# A nanobody against a Bacillales HeH/LEM domain-containing protein

The nanobody covered a patch of helices and loops on a HeH/LEM domain-containing protein from Bacillales, where hydrophobic side chains lay among acidic residues and exposed backbone groups. All structures and binding effects described here were computed from modelled interfaces, and none was measured.

Target sequence: MLVEKDGKQIEVTDKAYRVYYQTIGFKPCEEQEPLDLFGLSAEELEEYKVPQLKAFLKQEGIEFDSNAKKEELIALITGEEQNAGE

Starting nanobody: EVQLVESGGGLVQAGGFLRLSCELRGSSLKNYFMAWFRQAPGKEREFVAGMASRPRYAEFVKGRFTISRDNAKSTVYLQMSSLKPEDTAIYFCARRRGLYNAEEPEGIDYWGRGTQVTVSS

A model of the two together, with the target as the first chain:
């Protein structure tokens, strides 16, 4: 499960959350606003990290290869082909 | 060949309801942004609602319309309620791969023929 405190995001087991991280103020990320990258250009999307791009694609129900490179993830979000040098 | 076939338009009194349907032929809805646009006489085509998975709405909708999709039927719906005379327009189904420029007519890959909605006062 994904949990957060003070902008720091970590992945922990449900057990570890219940017995430790909850007691020190971590909260499940489900209570946060969804990431919204809708309408962003490829240039704007380059400012985001791969996990954020994958999370957004998942939220929008757009399939992607788990091993996809950042350029491929951006192209899936925009619908425009990423052509380095072309 | 990809086709978008709209239906469900008609004449309705202000405050009334309509449900528009858009069948996508020749492809599945999967991984596409499906949208409704509208065009009143003398005006430019404008975005109404769209979704890949999560719905998005133009500000003027203000909770009156609901977009939904049925992947098994390859069909997108626009449930319209609390209709006003200013909602009178031809409503077009639209499809785009991807989300950039998806609320602009220039960004749309395929258009339906449109279905007329007329709201009388």
């Amino acid at each position: 499960m994904l949990v957060e405190k003070d902008g720091k995001q970590i992945e922990v087991t449900d057990k570890a959350y219940r017995v430790y991280y909850q007691t020190i103020g971590f909260k499940p990320c489900e209570e946060q606003e969804p990431l919204d990258l809708f309408g962003l250009s490829a240039e704007e999307l380059e400012e985001y990290k791969v996990p954020q791009l994958k999370a957004f694609l998942k939220q929008e129900g757009i399939e992607f290869d788990s091993n996809a490179k950042k350029e491929e993830l951006i192209a899936l979000i925009t619908g425009e082909e990423q052509n380095a040098g072309e | 060949e990809v086709q978008l076939v709209e239906s469900g338009g008609g004449l309705v009194q202000a405050g009334g309801f309509l449900r528009l349907s858009c069948e996508l032929r020749g492809s599945s809805l999967k991984n596409y942004f499906m949208a409704w646009f509208r065009q009143a006489p003398g005006k430019e085509r404008e975005f109404v609602a769209g979704m890949a998975s999560r719905p998005r709405y133009a500000e003027f909708v203000k909770g009156r319309f609901t977009i939904s999709r049925d992947n098994a039927k390859s069909t997108v719906y626009l449930q319209m309620s609390s209709l006003k005379p200013e909602d009178t327009a031809i409503y077009f189904c639209a499809r785009r791969r991807g989300l950039y420029n998806a609320e602009e007519p220039e960004g749309i890959d395929y258009w339906g023929r449109g279905t007329q909605v007329t709201v009388s006062s």

Numbering runs sequentially along each chain and follows no antibody scheme. Target residues are always labelled as such, and all others belong to the nanobody.

At the start, CDR3 rested against target F38, F56 and I62 and paired with the backbone of target I77 and T78. CDR2 supplied arginines to target D36 and E60, while CDR1 met target E63. Each mutant was compared with its parent, the best design up to that point.

## Around target F38 and the CDR3 contact

In F33Y/R56F/R97K, two of the replaced residues, F33 and R56, had lain against target F38, with R56 also forming a salt bridge to target D36. R97 had only grazed target T78 and G79. The modelled interaction became much weaker. No reliable pose emerged, so the lost salt bridge was only one possible cause.

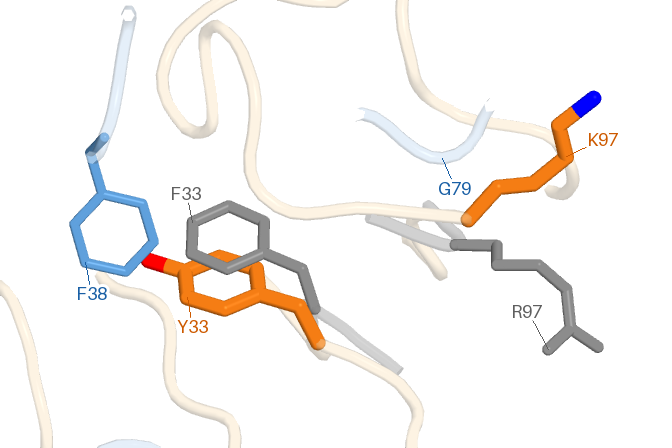
R97K and F33Y near target F38 and G79, with old side chains in gray, new ones in orange and target residues in blue. Throughout, dashed lines are the polar contacts of just the one model drawn; a bond that most other predictions lack is treated as absent in the text.

S28T/R97K/E103M changed a serine with no steady target contact, the peripheral R97, and a glutamate touching target F38. Predicted binding was essentially unchanged, and the parent stayed. K97 and M103 made the same contacts as their predecessors, T28 remained uninvolved, and R56 gained a salt bridge to target E60. This tolerance suggested that R97K had not driven the previous loss.

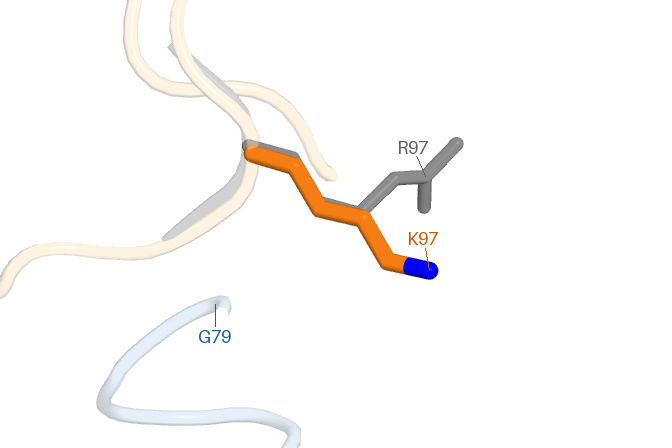
R97K beside target G79.

Y100I replaced a tyrosine that leaned on target L40, S41 and T78 and shared a backbone hydrogen bond with that threonine. The mutation was predicted to impair binding. The complex could not be placed with confidence, but a shorter, β-branched side chain may have covered less surface than the ring.

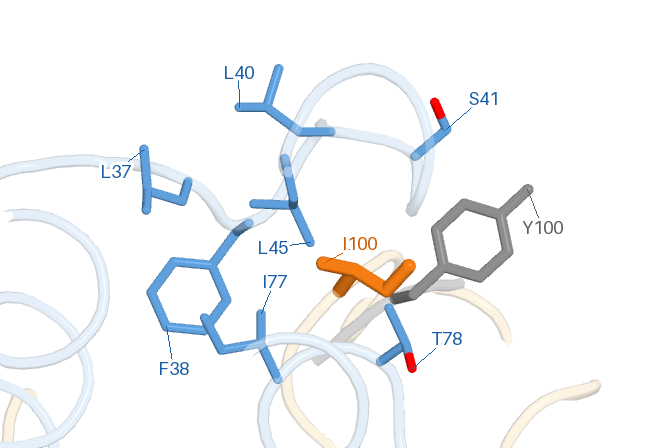
Y100I among target L37, F38, L40, S41, L45, I77 and T78.

R96S/L99I removed an arginine that bonded to the target T78 backbone and paired with target E80. It also reshaped a leucine nestled against target F38, F56, E60 and I62. The modelled interaction weakened, leaving no dependable pose. Either the lost polar contacts or the shifted branch point at 99 could have been responsible.

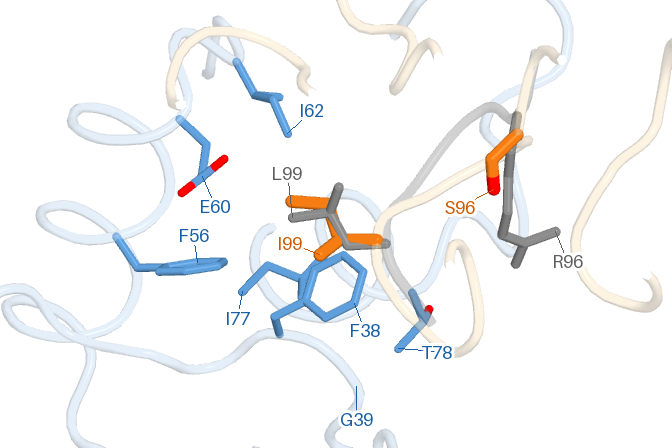
L99I and R96S with target F38, G39, F56, E60, I62, I77 and T78.

R56F alone exchanged the arginine that bridged to target D36 and touched target F38. Predicted binding fell sharply, and the binding geometry became uncertain. A phenyl ring apparently could not replace a positive charge beside this acidic loop, which could also account for the first mutant's loss.

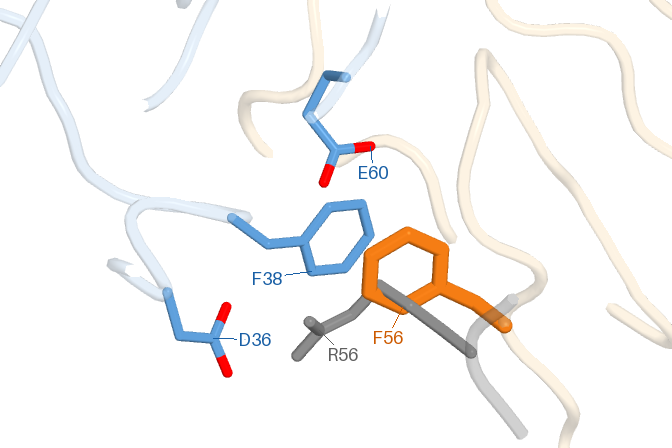
Nanobody mutation R56F near target D36, F38 and E60.

## CDR1 and the loop around target E63

K30Q replaced a lysine that lay along target E63 and formed a salt bridge with it. The modelled interaction got stronger, and this mutant became the parent. Q30 still touched target E63 and added a hydrogen bond to the target G61 backbone, which may have been worth more than an ion pair at the rim.

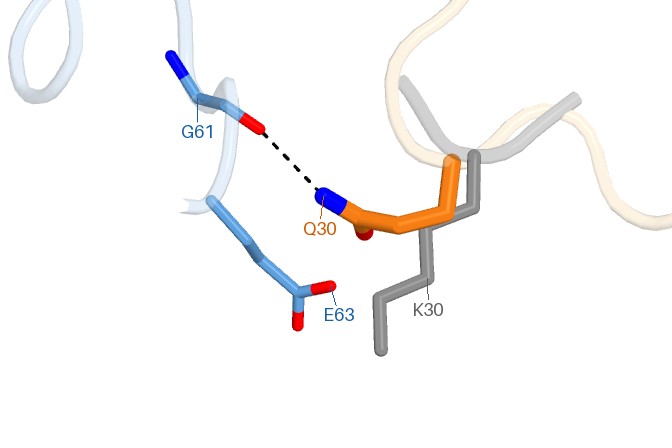
K30Q beside target G61 and E63.

Q30G/E103L removed that glutamine side chain and put leucine in place of the glutamate on target F38. The pair was predicted to impair binding severely. No trustworthy pose remained. Since methionine had been tolerated at 103, glycine seemed the likelier cause, through a lost hydrogen bond and a more flexible loop.

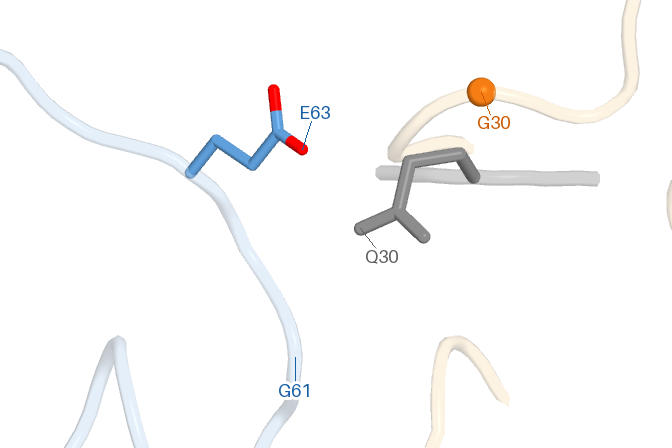
Q30G with target G61 and E63.

S28T/M34D/A52L altered two residues without steady target contacts and an alanine that just brushed target E60. A much weaker modelled interaction followed, with no settled geometry. The parent's contacts did not explain this. The residue at 34 usually points into a nanobody's core, however, so aspartate may have disturbed the fold, and leucine may have crowded CDR2.

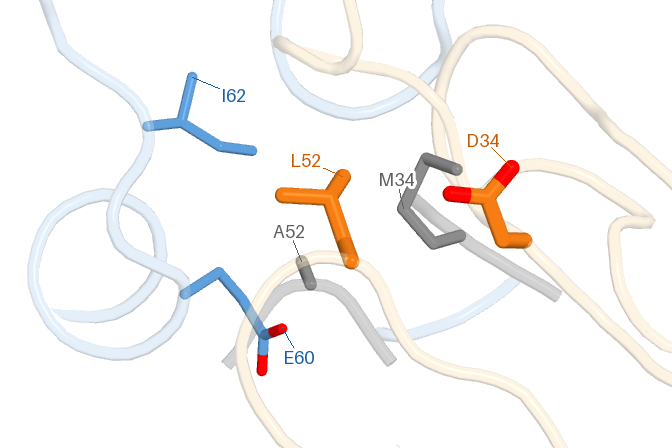
A52L and M34D with target E60 and I62.

Q30S/N31K/D109K changed both CDR1 residues touching target E63, including the asparagine that hydrogen-bonded to its backbone and side chain. D109 had no steady target partner. Binding was predicted to suffer greatly, and the nanobody could not be positioned reliably. Disrupted CDR1 hydrogen bonds were a plausible cause, although the three mutations were not separated.

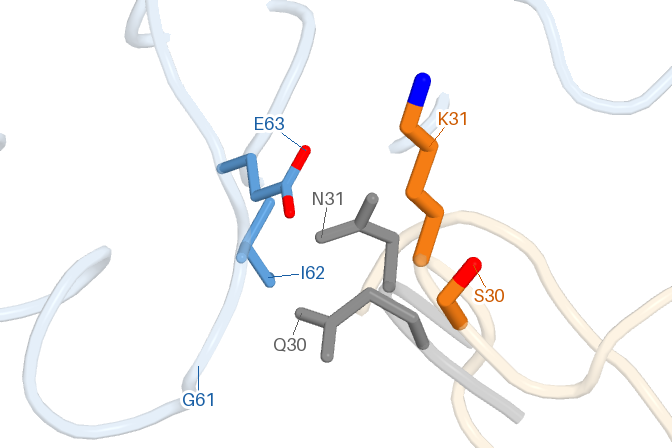
N31K and Q30S beside target G61, I62 and E63.

## Target E60 and the neighbouring hydrophobic patch

S53R lengthened a residue that touched target E60 and shared a backbone hydrogen bond with it. The mutation was predicted to improve binding and was carried forward. R53 kept both contacts, rested on target G61 and hydrogen-bonded to the target K58 backbone. It formed no salt bridge, so its reach may have mattered more than its charge.

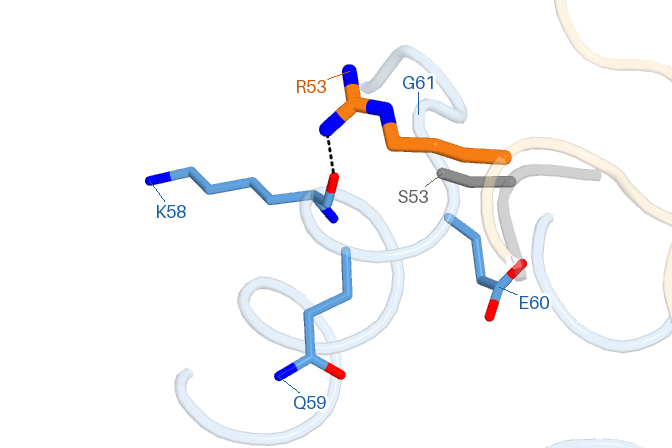
S53R alongside target K58, Q59, E60 and G61.

R53H/L99F/E103R replaced that arginine, the leucine in the hydrophobic patch and the glutamate on target F38. Together they strengthened the modelled interaction, and all three entered the parent. H53 lost the bond to target K58 but contacted target Q59 and E60. F99 retained the leucine's packing and extended it to target I77, while giving up a backbone bond that the parent had made to target G39. R103 stayed on target F38, and target E60 gained a backbone hydrogen bond from R54 and a salt bridge from R56. Fuller packing and better charge complementarity were both plausible, but no single mutation could be credited.

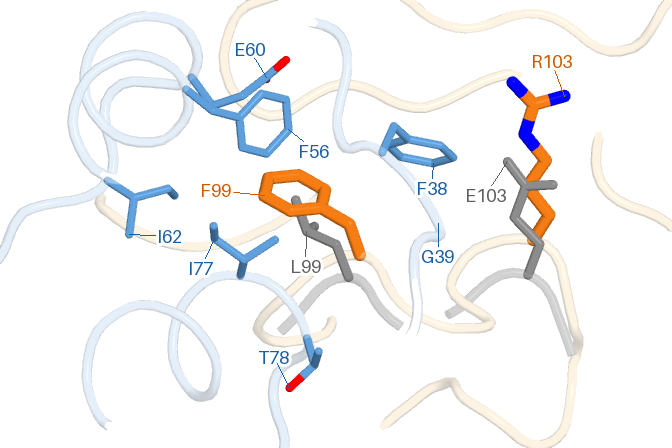
L99F and E103R with target F38, G39, F56, E60, I62, I77 and T78.

F99T/Y100M/A102Y exchanged the ring in the hydrophobic patch, the ring on target L40, S41 and T78, and an alanine that skimmed target F38. The modelled interaction was far weaker and lacked a credible pose. Losing both aromatics probably stripped away much of the CDR3 packing, though added bulk at 102 could have contributed.

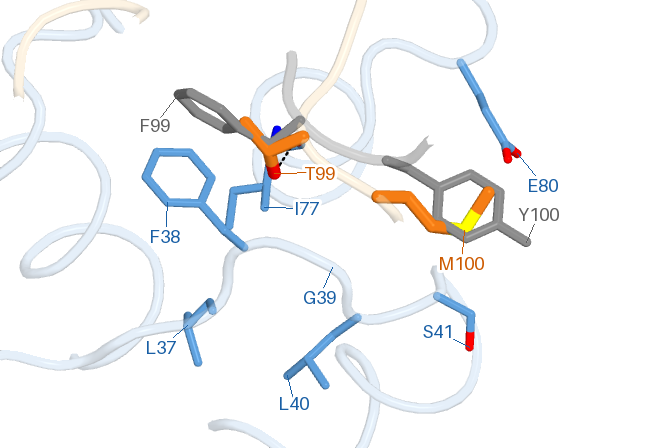
F99T and Y100M among target L37, F38, G39, L40, S41, I77 and E80.

## The rim and centre of the interface

N31Y replaced the asparagine that held both the backbone and the side chain of target E63. It was predicted to impair binding. Y31 kept the side-chain bond but lost the backbone one, and Q30 lost its contacts with target G61 and E63. The larger ring seemed to unsettle CDR1, outweighing a new contact between Y100 and target E80.

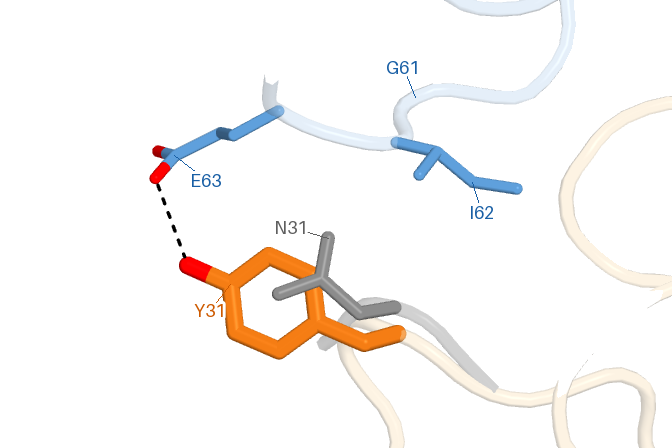
N31Y next to target G61, I62 and E63.

H53Y/R96K changed the histidine against target Q59 and E60 and the arginine bonded to the target T78 backbone. Predicted binding improved, making this the new parent. Y53 kept the packing and backbone hydrogen bond with target E60, whereas K96 scarcely reached target T78. Neither residue gained a contact, so the reason for the improvement was unclear.

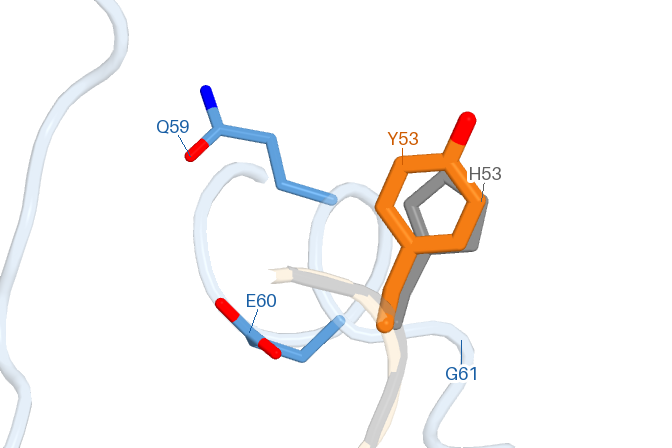
H53Y beside target Q59, E60 and G61.

F99Y added a hydroxyl to the ring seated among target F38, F56, E60, I62 and I77. The modelled interaction weakened greatly. Y99 hydrogen-bonded to target E60 but no longer packed against target I77. N31 also lost its packing and side-chain bond with target E63, and Y53 its backbone bond to target E60. Accommodating a polar group in this patch probably displaced the neighbouring loops.

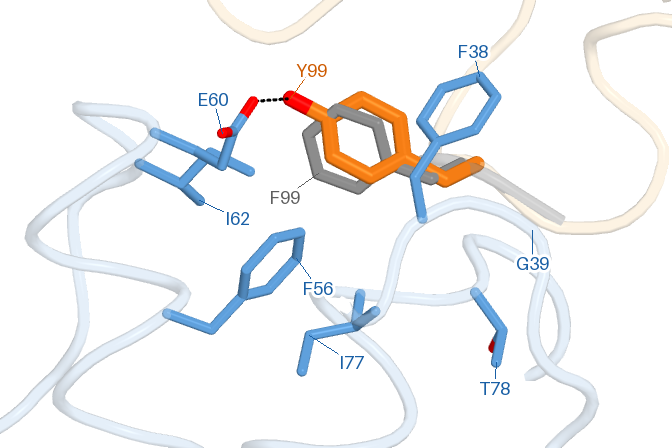
F99Y among target F38, G39, F56, E60, I62, I77 and T78.

F33N/A52T/R54L replaced a ring on target F38, an alanine lightly touching target E60 and I62, and an arginine that bonded to target Q59, E60 and the target L35 backbone. A large loss of binding was predicted, with no well-defined complex. Leucine could not reproduce the arginine's salt bridge or side-chain hydrogen bonds, making it a likely contributor, though its effect was not isolated.

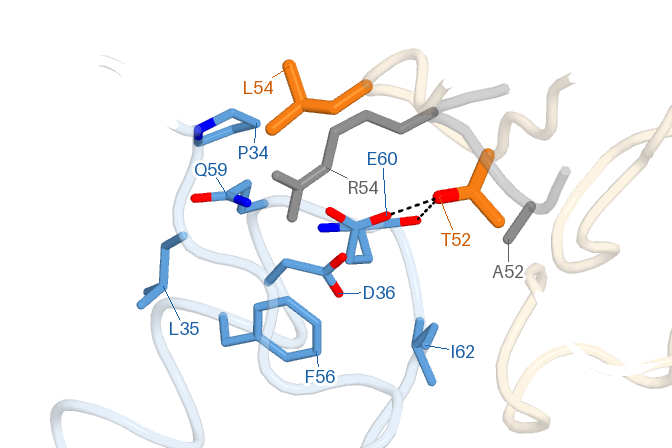
R54L and A52T with target P34, L35, D36, F56, Q59, E60 and I62.

F33Y/R97Y put tyrosines in place of the phenylalanine on target F38 and the arginine grazing target T78 and G79. The modelled interaction became much weaker. Y33 still touched target F38, while Y97 spread over target G79, Q82, N83 and E86 and hydrogen-bonded to that glutamate. These contacts did not explain the loss. F33Y appeared in two strongly impaired mutants, but was never tried alone.

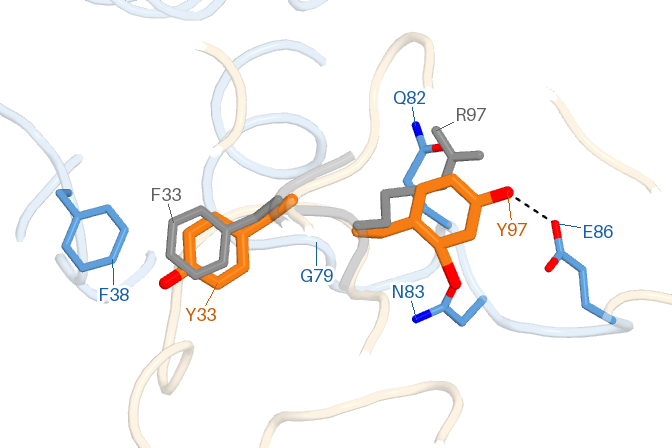
R97Y and F33Y with target F38, G79, Q82, N83 and E86.

## The whole interface

The best design was the parent produced by H53Y/R96K. It differed from the start by K30Q/S53Y/R96K/L99F/E103R, had a confidently modelled interface, and was predicted to bind far better than the starting nanobody.

Final nanobody: EVQLVESGGGLVQAGGFLRLSCELRGSSLQNYFMAWFRQAPGKEREFVAGMAYRPRYAEFVKGRFTISRDNAKSTVYLQMSSLKPEDTAIYFCARKRGFYNAREPEGIDYWGRGTQVTVSS

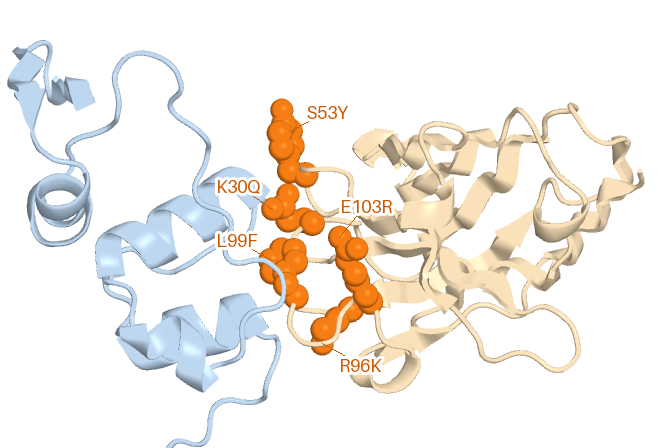
The final complex, with the target in pale blue, the nanobody in pale orange and side chains that differ from the start as orange spheres.

The predictions favored an aromatic CDR3 centre, with phenylalanine at 99 against target F38, F56, I62 and I77, tyrosine at 100, and backbone pairing to target I77 and T78. Around it, they favored arginines at 54 and 56 facing target E60 and D36, and neutral amides at 30 and 31 bonding to the backbone of target G61 and E63. Position 53 accepted larger side chains that preserved its backbone bond to target E60, while F33 and the more tolerant position 103 covered target F38.

The clearest changes to avoid were a hydroxyl on the ring at 99, phenylalanine in place of the charge at 56, a bulky ring at 31 and isoleucine at 100. Glycine at 30, substitutions at 33, a charge at 34 and larger residues at 52 were also suspect, although the predictions disfavored them only in combination with other mutations.